# Tuning a minibinder against an Lrp/AsnC ligand-binding domain

The target is an Lrp/AsnC ligand binding domain-containing protein from Jannaschia, possibly a single domain of it.

Target sequence: MHCVFVQIRCRPGTTYAVADAIVLREIHSELYSTSGEFDLLMKLYIPEGADTGRFINDNLLDIDGIERTFTTITFNTF

The binder is a helical minibinder of 86 residues.

Starting design: SNIAHVAEVLEMFGEPAMLKEVAEKDPEFAKLYEAAKEFVESGGELSEEAKELFKRQYEKYEHATASDPPAMLILFFIAVVMQAAQ

Predicted starting complex, target first:
């Protein structure tokens, strides 16, 4: 498994509902409220062999209120 | 763009309450923050010294857990810059 961070922008007024939906799906290891362009920061672990983008999209599919996501992958590649 | 994303994250971490929390967790965070600013201002360049700093601090926090929120935030900051500098 490897770790990724996903920033989530929510439609105004929906952030609590989006956060609740994420918690109920048990897909995250950590979830934070943030300010600026995005409303939530999520840390999750990607199973070995899984396509990172597909895994994230499949796990967030049908959550009402998500407008945009941005994924940051952790690499040891300097 | 990747550089624009780093700039956006710099604004997030530049808020006084967040900066205080992460700087109290790790006195070296100021060095990471300044290196990220130089990365943005230079149009995407990290010195070899800055790369070593980011690599060292990544190794320090890569196993951070939910019980240590400031460490998780530092790891996120590091990951954003490292991804952008790839």
């Amino acid at each position: 498994m490897h770790c990724v961070f996903v920033q989530i922008r929510c439609r105004p007024g929906t952030t609590y509902a989006v956060a609740d939906a994420i918690v109920l799906r048990e897909i995250h290891s950590e979830l934070y409220s943030t300010s600026g362009e995005f409303d939530l920061l999520m840390k999750l672990y990607i199973p070995e062999g899984a396509d990172t983008g597909r895994f994230i999209n499949d796990n967030l599919l049908d959550i009402d209120g998500i407008e945009r996501t941005f994924t940051t992958i952790t690499f040891n590649t300097f | 763009s990747n550089i624009a994303h780093v700039a956006e994250v710099l604004e997030m971490f530049g808020e006084p309450a967040m900066l205080k929390e992460v700087a109290e967790k790790d006195p070296e965070f100021a060095k990471l923050y300044e290196a990220a600013k130089e990365f943005v201002e230079s149009g995407g360049e990290l010195s070899e010294e800055a790369k070593e700093l980011f690599k060292r601090q990544y190794e320090k926090y890569e196993h951070a857990t939910a019980s240590d929120p400031p460490a998780m935030l530092i790891l996120f900051f590091i990951a954003v810059v490292m991804q952008a500098a790839q």

The site spans the target's strands, including Phe5, Gln7, Tyr32, Leu41 and Phe70 to Thr74, and loops bearing Glu37 and Phe75 to Phe78. All structures and binding effects here, however believable, are computed rather than measured.

Each step mutates the binder and is compared with the current lead, initially the starting design.

## Step 1

The mutations are p.Glu15Leu, p.Leu46Met, p.Ala64Pro and p.Ala79Asn. Loop residues Glu15, Leu46 and Ala64 meet the target's Ser35, Phe78 and Lys43 respectively, while Ala79 in helix 5 rests against its Thr74.

Predicted binding is weaker, and the variant cannot be placed reliably. Leucine cannot keep Glu15's hydrogen bond and proline restricts the backbone, but no single cause is isolated.

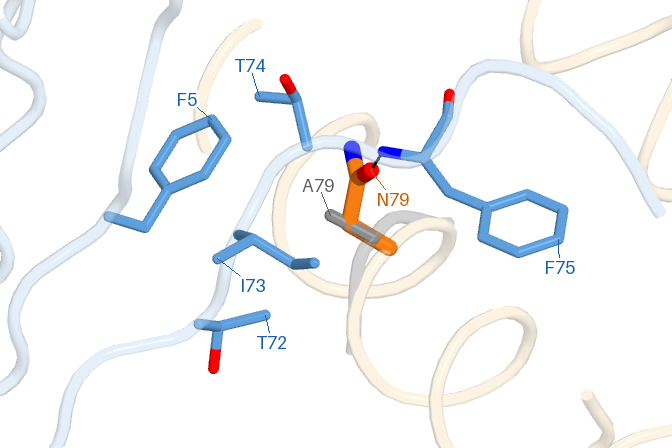
p.Ala79Asn near the target's Phe5 and Thr74, with the old side chain gray, the new one orange and target residues blue. Only one of the repeated predictions is pictured each time, with dashes for its possible hydrogen bonds; the text counts only contacts that most of the models share.

## Step 2

This step combines p.Lys51Arg, p.Phe76Ile, p.Met82Tyr and p.Gln83Glu. Lys51 and Met82 flank the target's Phe78, Phe76 covers its Phe5, Gln7 and Leu41, and Gln83 hydrogen-bonds to its Thr71 and Ile73 backbone.

The calculation strongly disfavors the set, leaving no trustworthy arrangement. Losing an aromatic ring or an amide hydrogen-bond donor could each contribute.

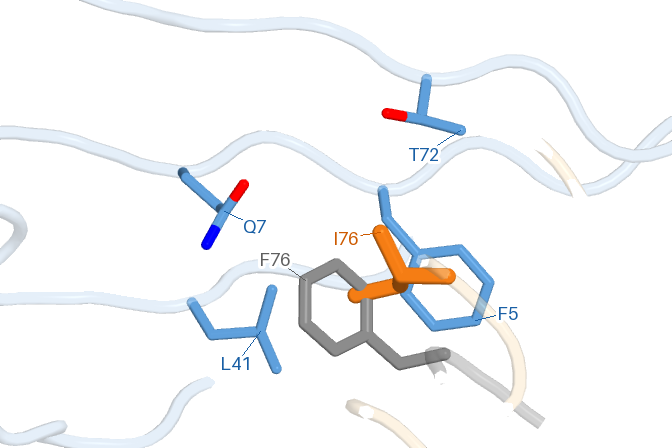
p.Phe76Ile beside the target's Phe5, Gln7 and Leu41.

## Step 3

p.Pro69Ala alters a helix 5 residue lying against the target's Tyr32.

Predicted binding is essentially unchanged, and the lead stays. Alanine keeps the contact, so the proline ring seems dispensable. The binder's Glu15 loses its bond to target Ser35 without evident cost.

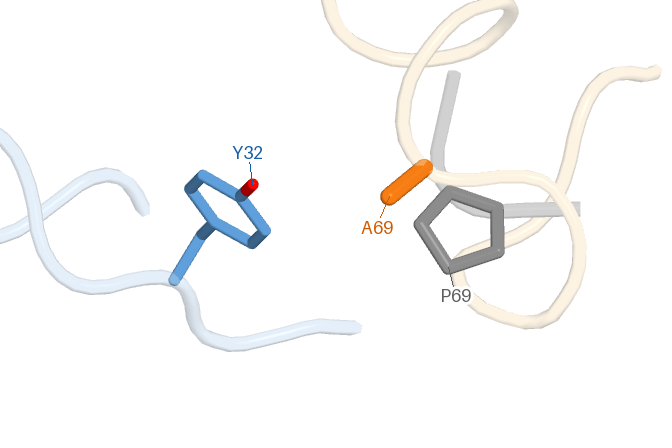
p.Pro69Ala next to the target's Tyr32.

## Step 4

Next come p.Met12Leu, p.Ala79Gln and p.Gln83Thr. Met12 in helix 1 touches the target's Thr34, Ala79 its Thr74, and Gln83 its strand backbone.

The combination is computed to be very unfavorable, with an uncertain placement. Threonine may be too short to reach the backbone, or glutamine too large for position 79.

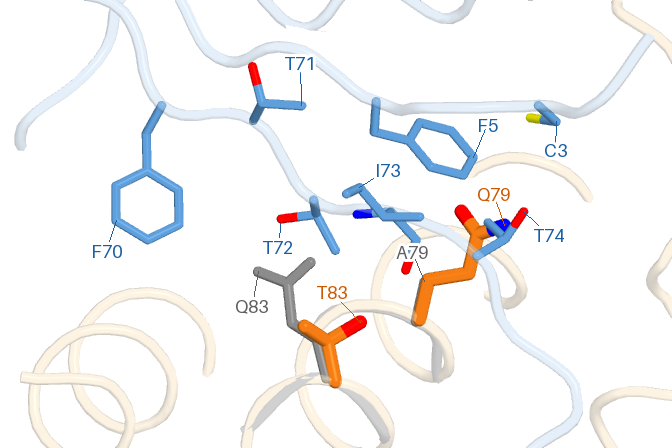
p.Gln83Thr and p.Ala79Gln near the target's Phe5 and Thr71 to Thr74, with the variant laid onto the earlier design's pose.

## Step 5

p.Gln86Met replaces the binder's last residue, which leans on the target's Phe75.

The calculation is indifferent, so glutamine stays. Methionine reaches both Phe75 and Phe78 of the target, but extra contact at a probably mobile chain end may be worth little.

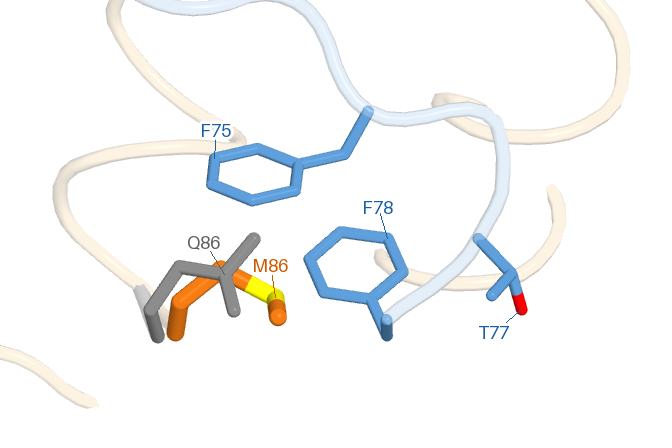
p.Gln86Met with the target's Phe75, Thr77 and Phe78.

## Step 6

Here the mutations are p.His5Phe, p.Lys51Phe and p.Met82Arg. His5 in helix 1 hydrogen-bonds to the target's Gln7 and touches its Phe70; Lys51 and Met82 border its Phe78.

Predicted binding is much weaker, and no dependable complex emerges. Phenylalanine cannot make histidine's bond, and arginine brings charge to a nonpolar contact; either might matter.

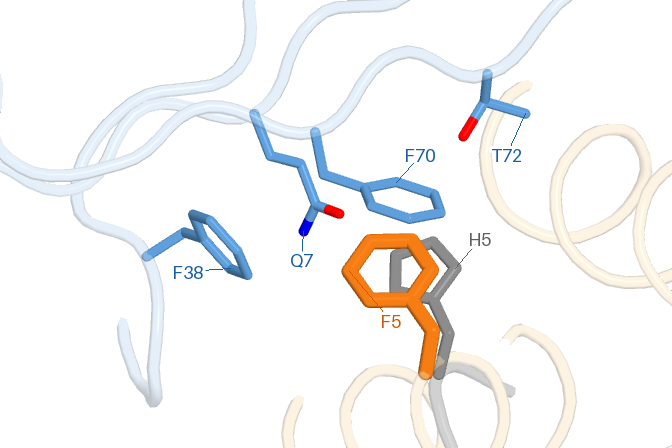
p.His5Phe near the target's Gln7, Phe38 and Phe70.

## Step 7

p.Glu8Asp shortens a helix 1 side chain that touches the target's similarly charged Glu37.

The result is computed to be neutral, and Glu8 remains. Aspartate only grazes the target's Glu37, so reduced repulsion may offset lost contact, or both may be minor.

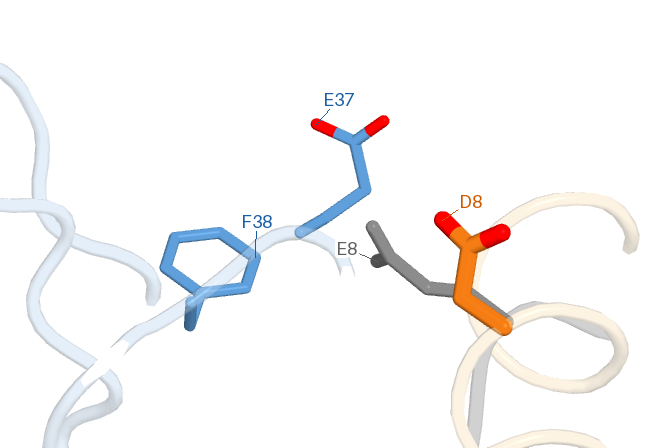
p.Glu8Asp beside the target's Glu37 and Phe38.

## Step 8

p.Ala79Glu changes only the alanine facing the target's Thr74.

It is disfavored by the calculation, and the binder's position becomes uncertain. With the asparagine and glutamine variants, this suggests little room here for a larger polar side chain, though only glutamate is tested alone.

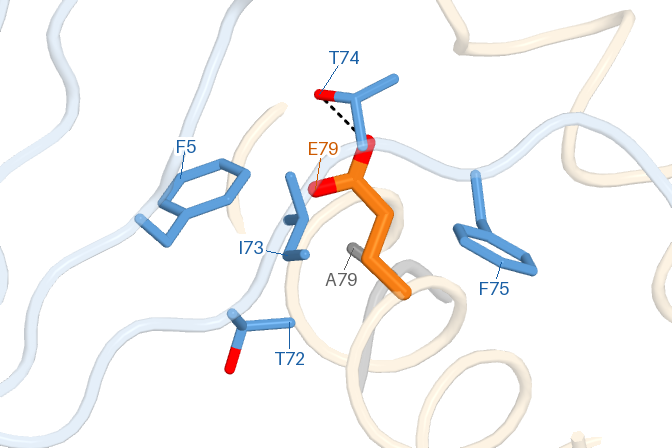
p.Ala79Glu facing the target's Phe5 and Thr72 to Phe75.

## Step 9

p.Ala64Val enlarges the loop residue whose backbone hydrogen-bonds to the target's Lys43.

Predicted binding is much stronger, and this becomes the current lead. The bond persists, and the binder's Asp68 gains a backbone hydrogen bond to target Glu30. Binder Met72 and Met82 reach target Phe5 and Thr77 respectively, while Gln83 loses its bond to target Thr71. Valine itself adds no contact; its branched side chain may instead steady the loop before helix 5.

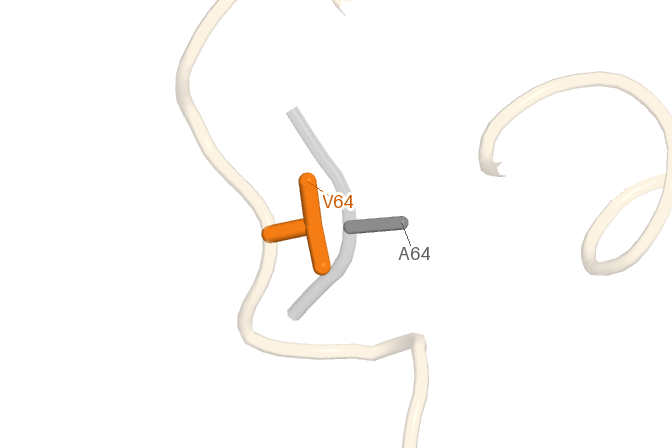
p.Ala64Val, with no target residue close enough to draw.

## Step 10

This step brings p.Val22Ser, p.Ala30Leu, p.Leu73Phe and p.Leu75Phe. Val22 and Ala30, in helices 2 and 3, make no lasting target contact. In helix 5, Leu73 touches the target's Tyr32 and Leu75 its Phe5.

The set is favored by the calculation, and all four mutations join the lead. Phe73 spreads across the target's Tyr32, Thr34 and Leu41, and Phe75 spans its Phe5 and Thr74. Binder Tyr58 gains a hydrogen bond to the target's Phe75 backbone, while Asp68 loses its new bond. Broader rings plausibly cover the strands better, although no mutation is isolated.

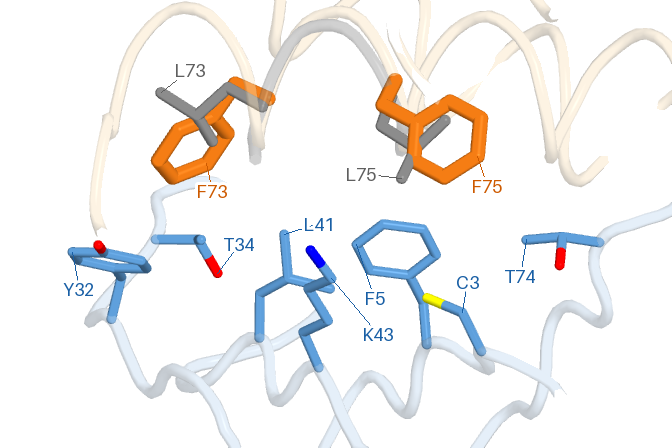
p.Leu73Phe and p.Leu75Phe over the target's Phe5, Tyr32, Thr34, Leu41 and Thr74.

## Step 11

The mutations are p.Met12His, p.Lys51Phe and p.Val64Asp. In the lead, Met12 skims the target's Gln7, Thr34 and Ser35, Lys51 lies along its Phe78, and Val64 brushes its Lys43 and Tyr45.

This variant is computed to be highly unfavorable. His12 and Glu15 both bond to the target's Ser35, but the binder's Phe51, Leu46 and Ala85 lose hold of target Phe78. That loss, or a loop unsettled by aspartate, may outweigh the new bonds.

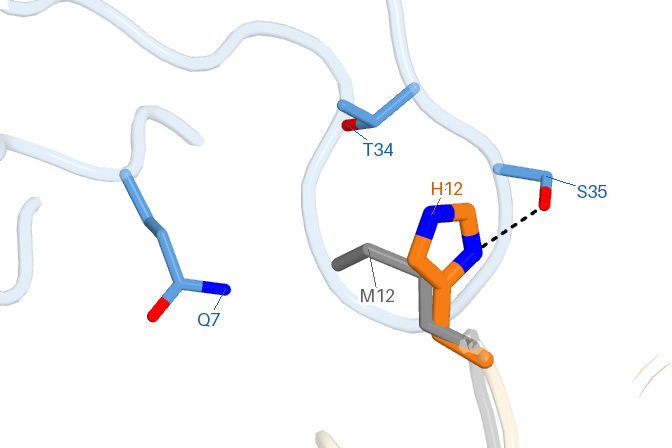
p.Met12His beside the target's Gln7, Thr34 and Ser35.

## Step 12

Now come p.Lys51Leu, p.Ser67Leu and p.Ala85Ser. Lys51 and Ala85 contact the target's Phe78, while loop residue Ser67 lightly touches its Glu30 and Tyr32.

Predicted binding is weaker. None of the replacements keeps a consistent contact, and the binder's Leu46 and Tyr58 lose contacts too. Binder Glu8 gains a salt bridge to target Arg68, but both it and binder Glu11 sit near the target's negative Glu37. A loosened grip around target Phe78 is again a plausible cause.

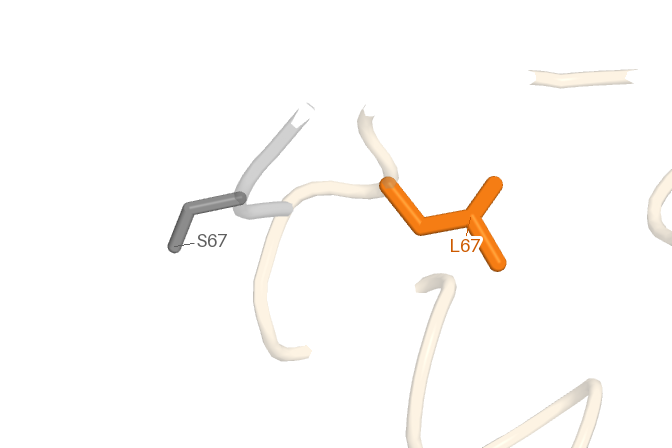
p.Ser67Leu, with the old binder laid onto the new pose and no target residue near enough to draw.

## Step 13

p.Met72Pro, p.Phe75His and p.Phe76Trp all fall in helix 5. Met72 touches the target's Phe5, Glu30, Tyr32 and Leu41; Phe75 its Phe5 and Thr74; and Phe76 its Phe5, Gln7 and Leu41.

The calculation heavily disfavors them. Pro72 retains only the target's Tyr32 and His75 only its Phe5, while Trp76 keeps the same partners. Reduced nonpolar coverage, a proline-distorted helix or crowding by tryptophan could each be responsible.

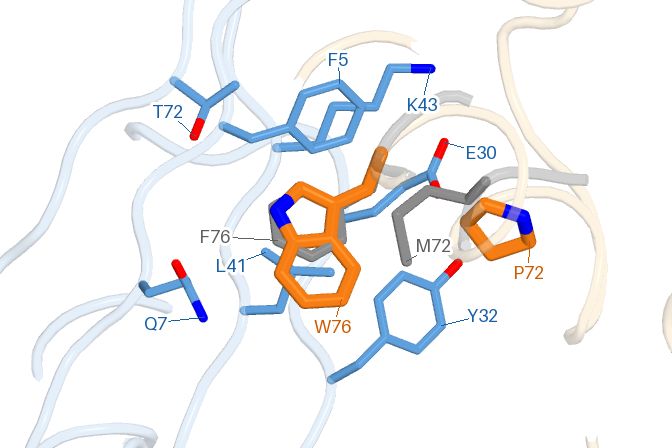
p.Phe76Trp and p.Met72Pro against the target's Phe5, Gln7, Tyr32 and Leu41.

## Step 14

This step combines p.Met12Asn, p.Lys55Tyr, p.Met72Tyr and p.Gln86Ile. Met12 skims the target around Thr34, Lys55 in helix 4 grazes its Asn76, Met72 lies among its Phe5, Tyr32 and Leu41, and Gln86 meets its Phe75.

Predicted binding is far weaker, with no reliable placement. Tyrosine, like proline, may fit poorly where flexible methionine adapts, but the other mutations cloud that inference.

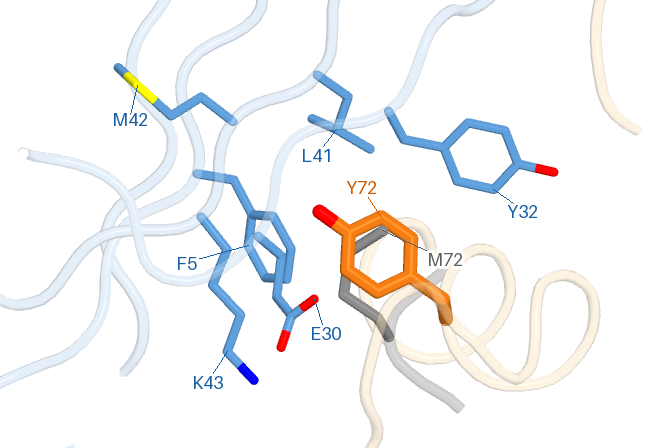
p.Met72Tyr among the target's Phe5, Glu30, Tyr32, Leu41 and Lys43.

## Step 15

p.Ala71Gly trims a helix 5 residue that has no persistent target contact.

Predicted binding holds level, and the lead is retained. Glycine likewise makes no contact. The salt bridge from binder Glu8 to target Arg68 appears, perhaps offset by the binder's Glu8 and Glu11 nearing target Glu37 and its Met72 leaving target Glu30.

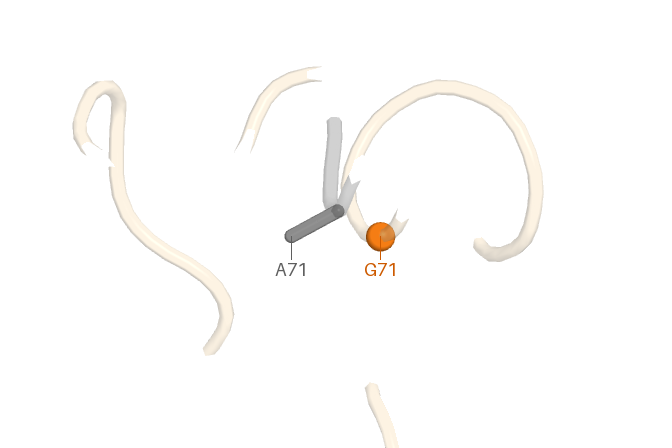
p.Ala71Gly, with no target residue within drawing range.

## Step 16

p.Phe76Tyr adds a hydroxyl to the ring covering the target's Phe5, Gln7 and Leu41.

The change is computed to be strongly unfavorable. Tyrosine keeps those partners and even hydrogen-bonds to target Gln7, so the contacts do not explain the drop. The spot may closely fit phenylalanine's shape and nonpolar character, which would also agree with the isoleucine and tryptophan variants.

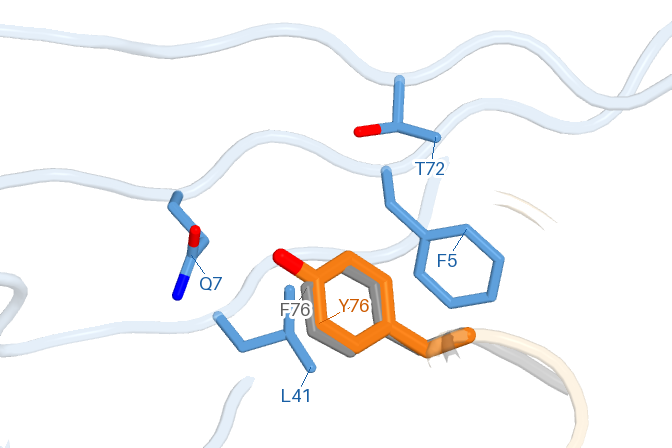
p.Phe76Tyr against the target's Phe5, Gln7 and Leu41.

## Step 17

The mutations are p.Leu19Arg and p.Lys20Glu in helix 2, with p.Ala71Gly. None of the original residues regularly touches the target.

The calculation favors this variant, which becomes the lead. The replacements also stay clear of the target. Binder Glu8 pairs with target Arg68 and binder Ala66 meets target Glu30, while Tyr58's hydrogen bond and Met72's contact with target Glu30 disappear. Glycine alone yields that salt bridge without benefit, so the helix 2 pair probably contributes indirectly, perhaps through the binder's own fold.

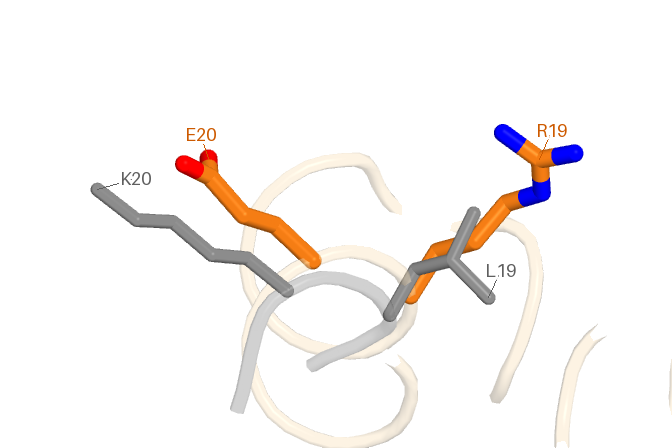
p.Leu19Arg and p.Lys20Glu, with no target residue close enough to show.

## The resulting design

The best design carries the mutations of steps 9, 10 and 17. Its predicted binding is much stronger than the starting design's, and its interface is modelled with confidence.

Final design: SNIAHVAEVLEMFGEPAMREESAEKDPEFLKLYEAAKEFVESGGELSEEAKELFKRQYEKYEHVTASDPPGMFIFFFIAVVMQAAQ

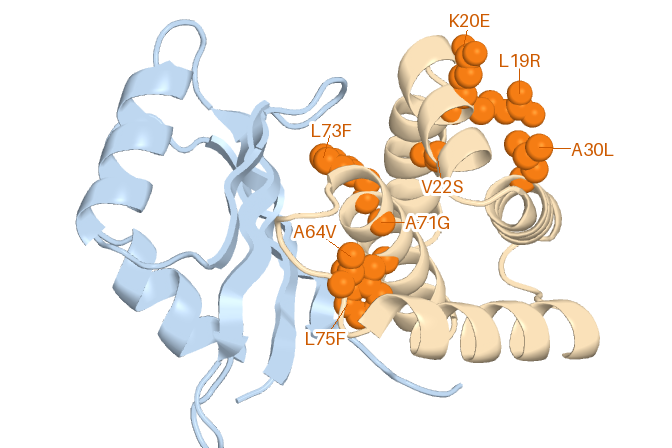
The final complex, with the target pale blue, the binder pale orange and side chains that differ from the start as orange spheres.

## What this target wants

The predictions favor a largely nonpolar helix over the target's Phe5, Tyr32 and Leu41. On the binder, that means flexible Met72, phenylalanines at 73, 75 and 76, and small Ala79. Valine at loop position 64 gives the clearest single computed gain.

The favored designs also surround the target's Phe78 with Leu46, Lys51, Phe54, Met82 and Ala85, and lay Tyr58 along its Thr74 to Asn76. They keep hydrogen bonds from His5 to target Gln7 and from Gln83 to the target's strand backbone. Support for these comes from contacts and combined mutations, so individual requirements are less certain. Binder positions 8, 69, 71 and 86 tolerate the substitutions tested alone.

The predictions argue against tyrosine at binder position 76, glutamate and probably other large polar residues at 79, and changes that release the target's Phe78. An added hydrogen bond or salt bridge does not by itself ensure stronger predicted binding.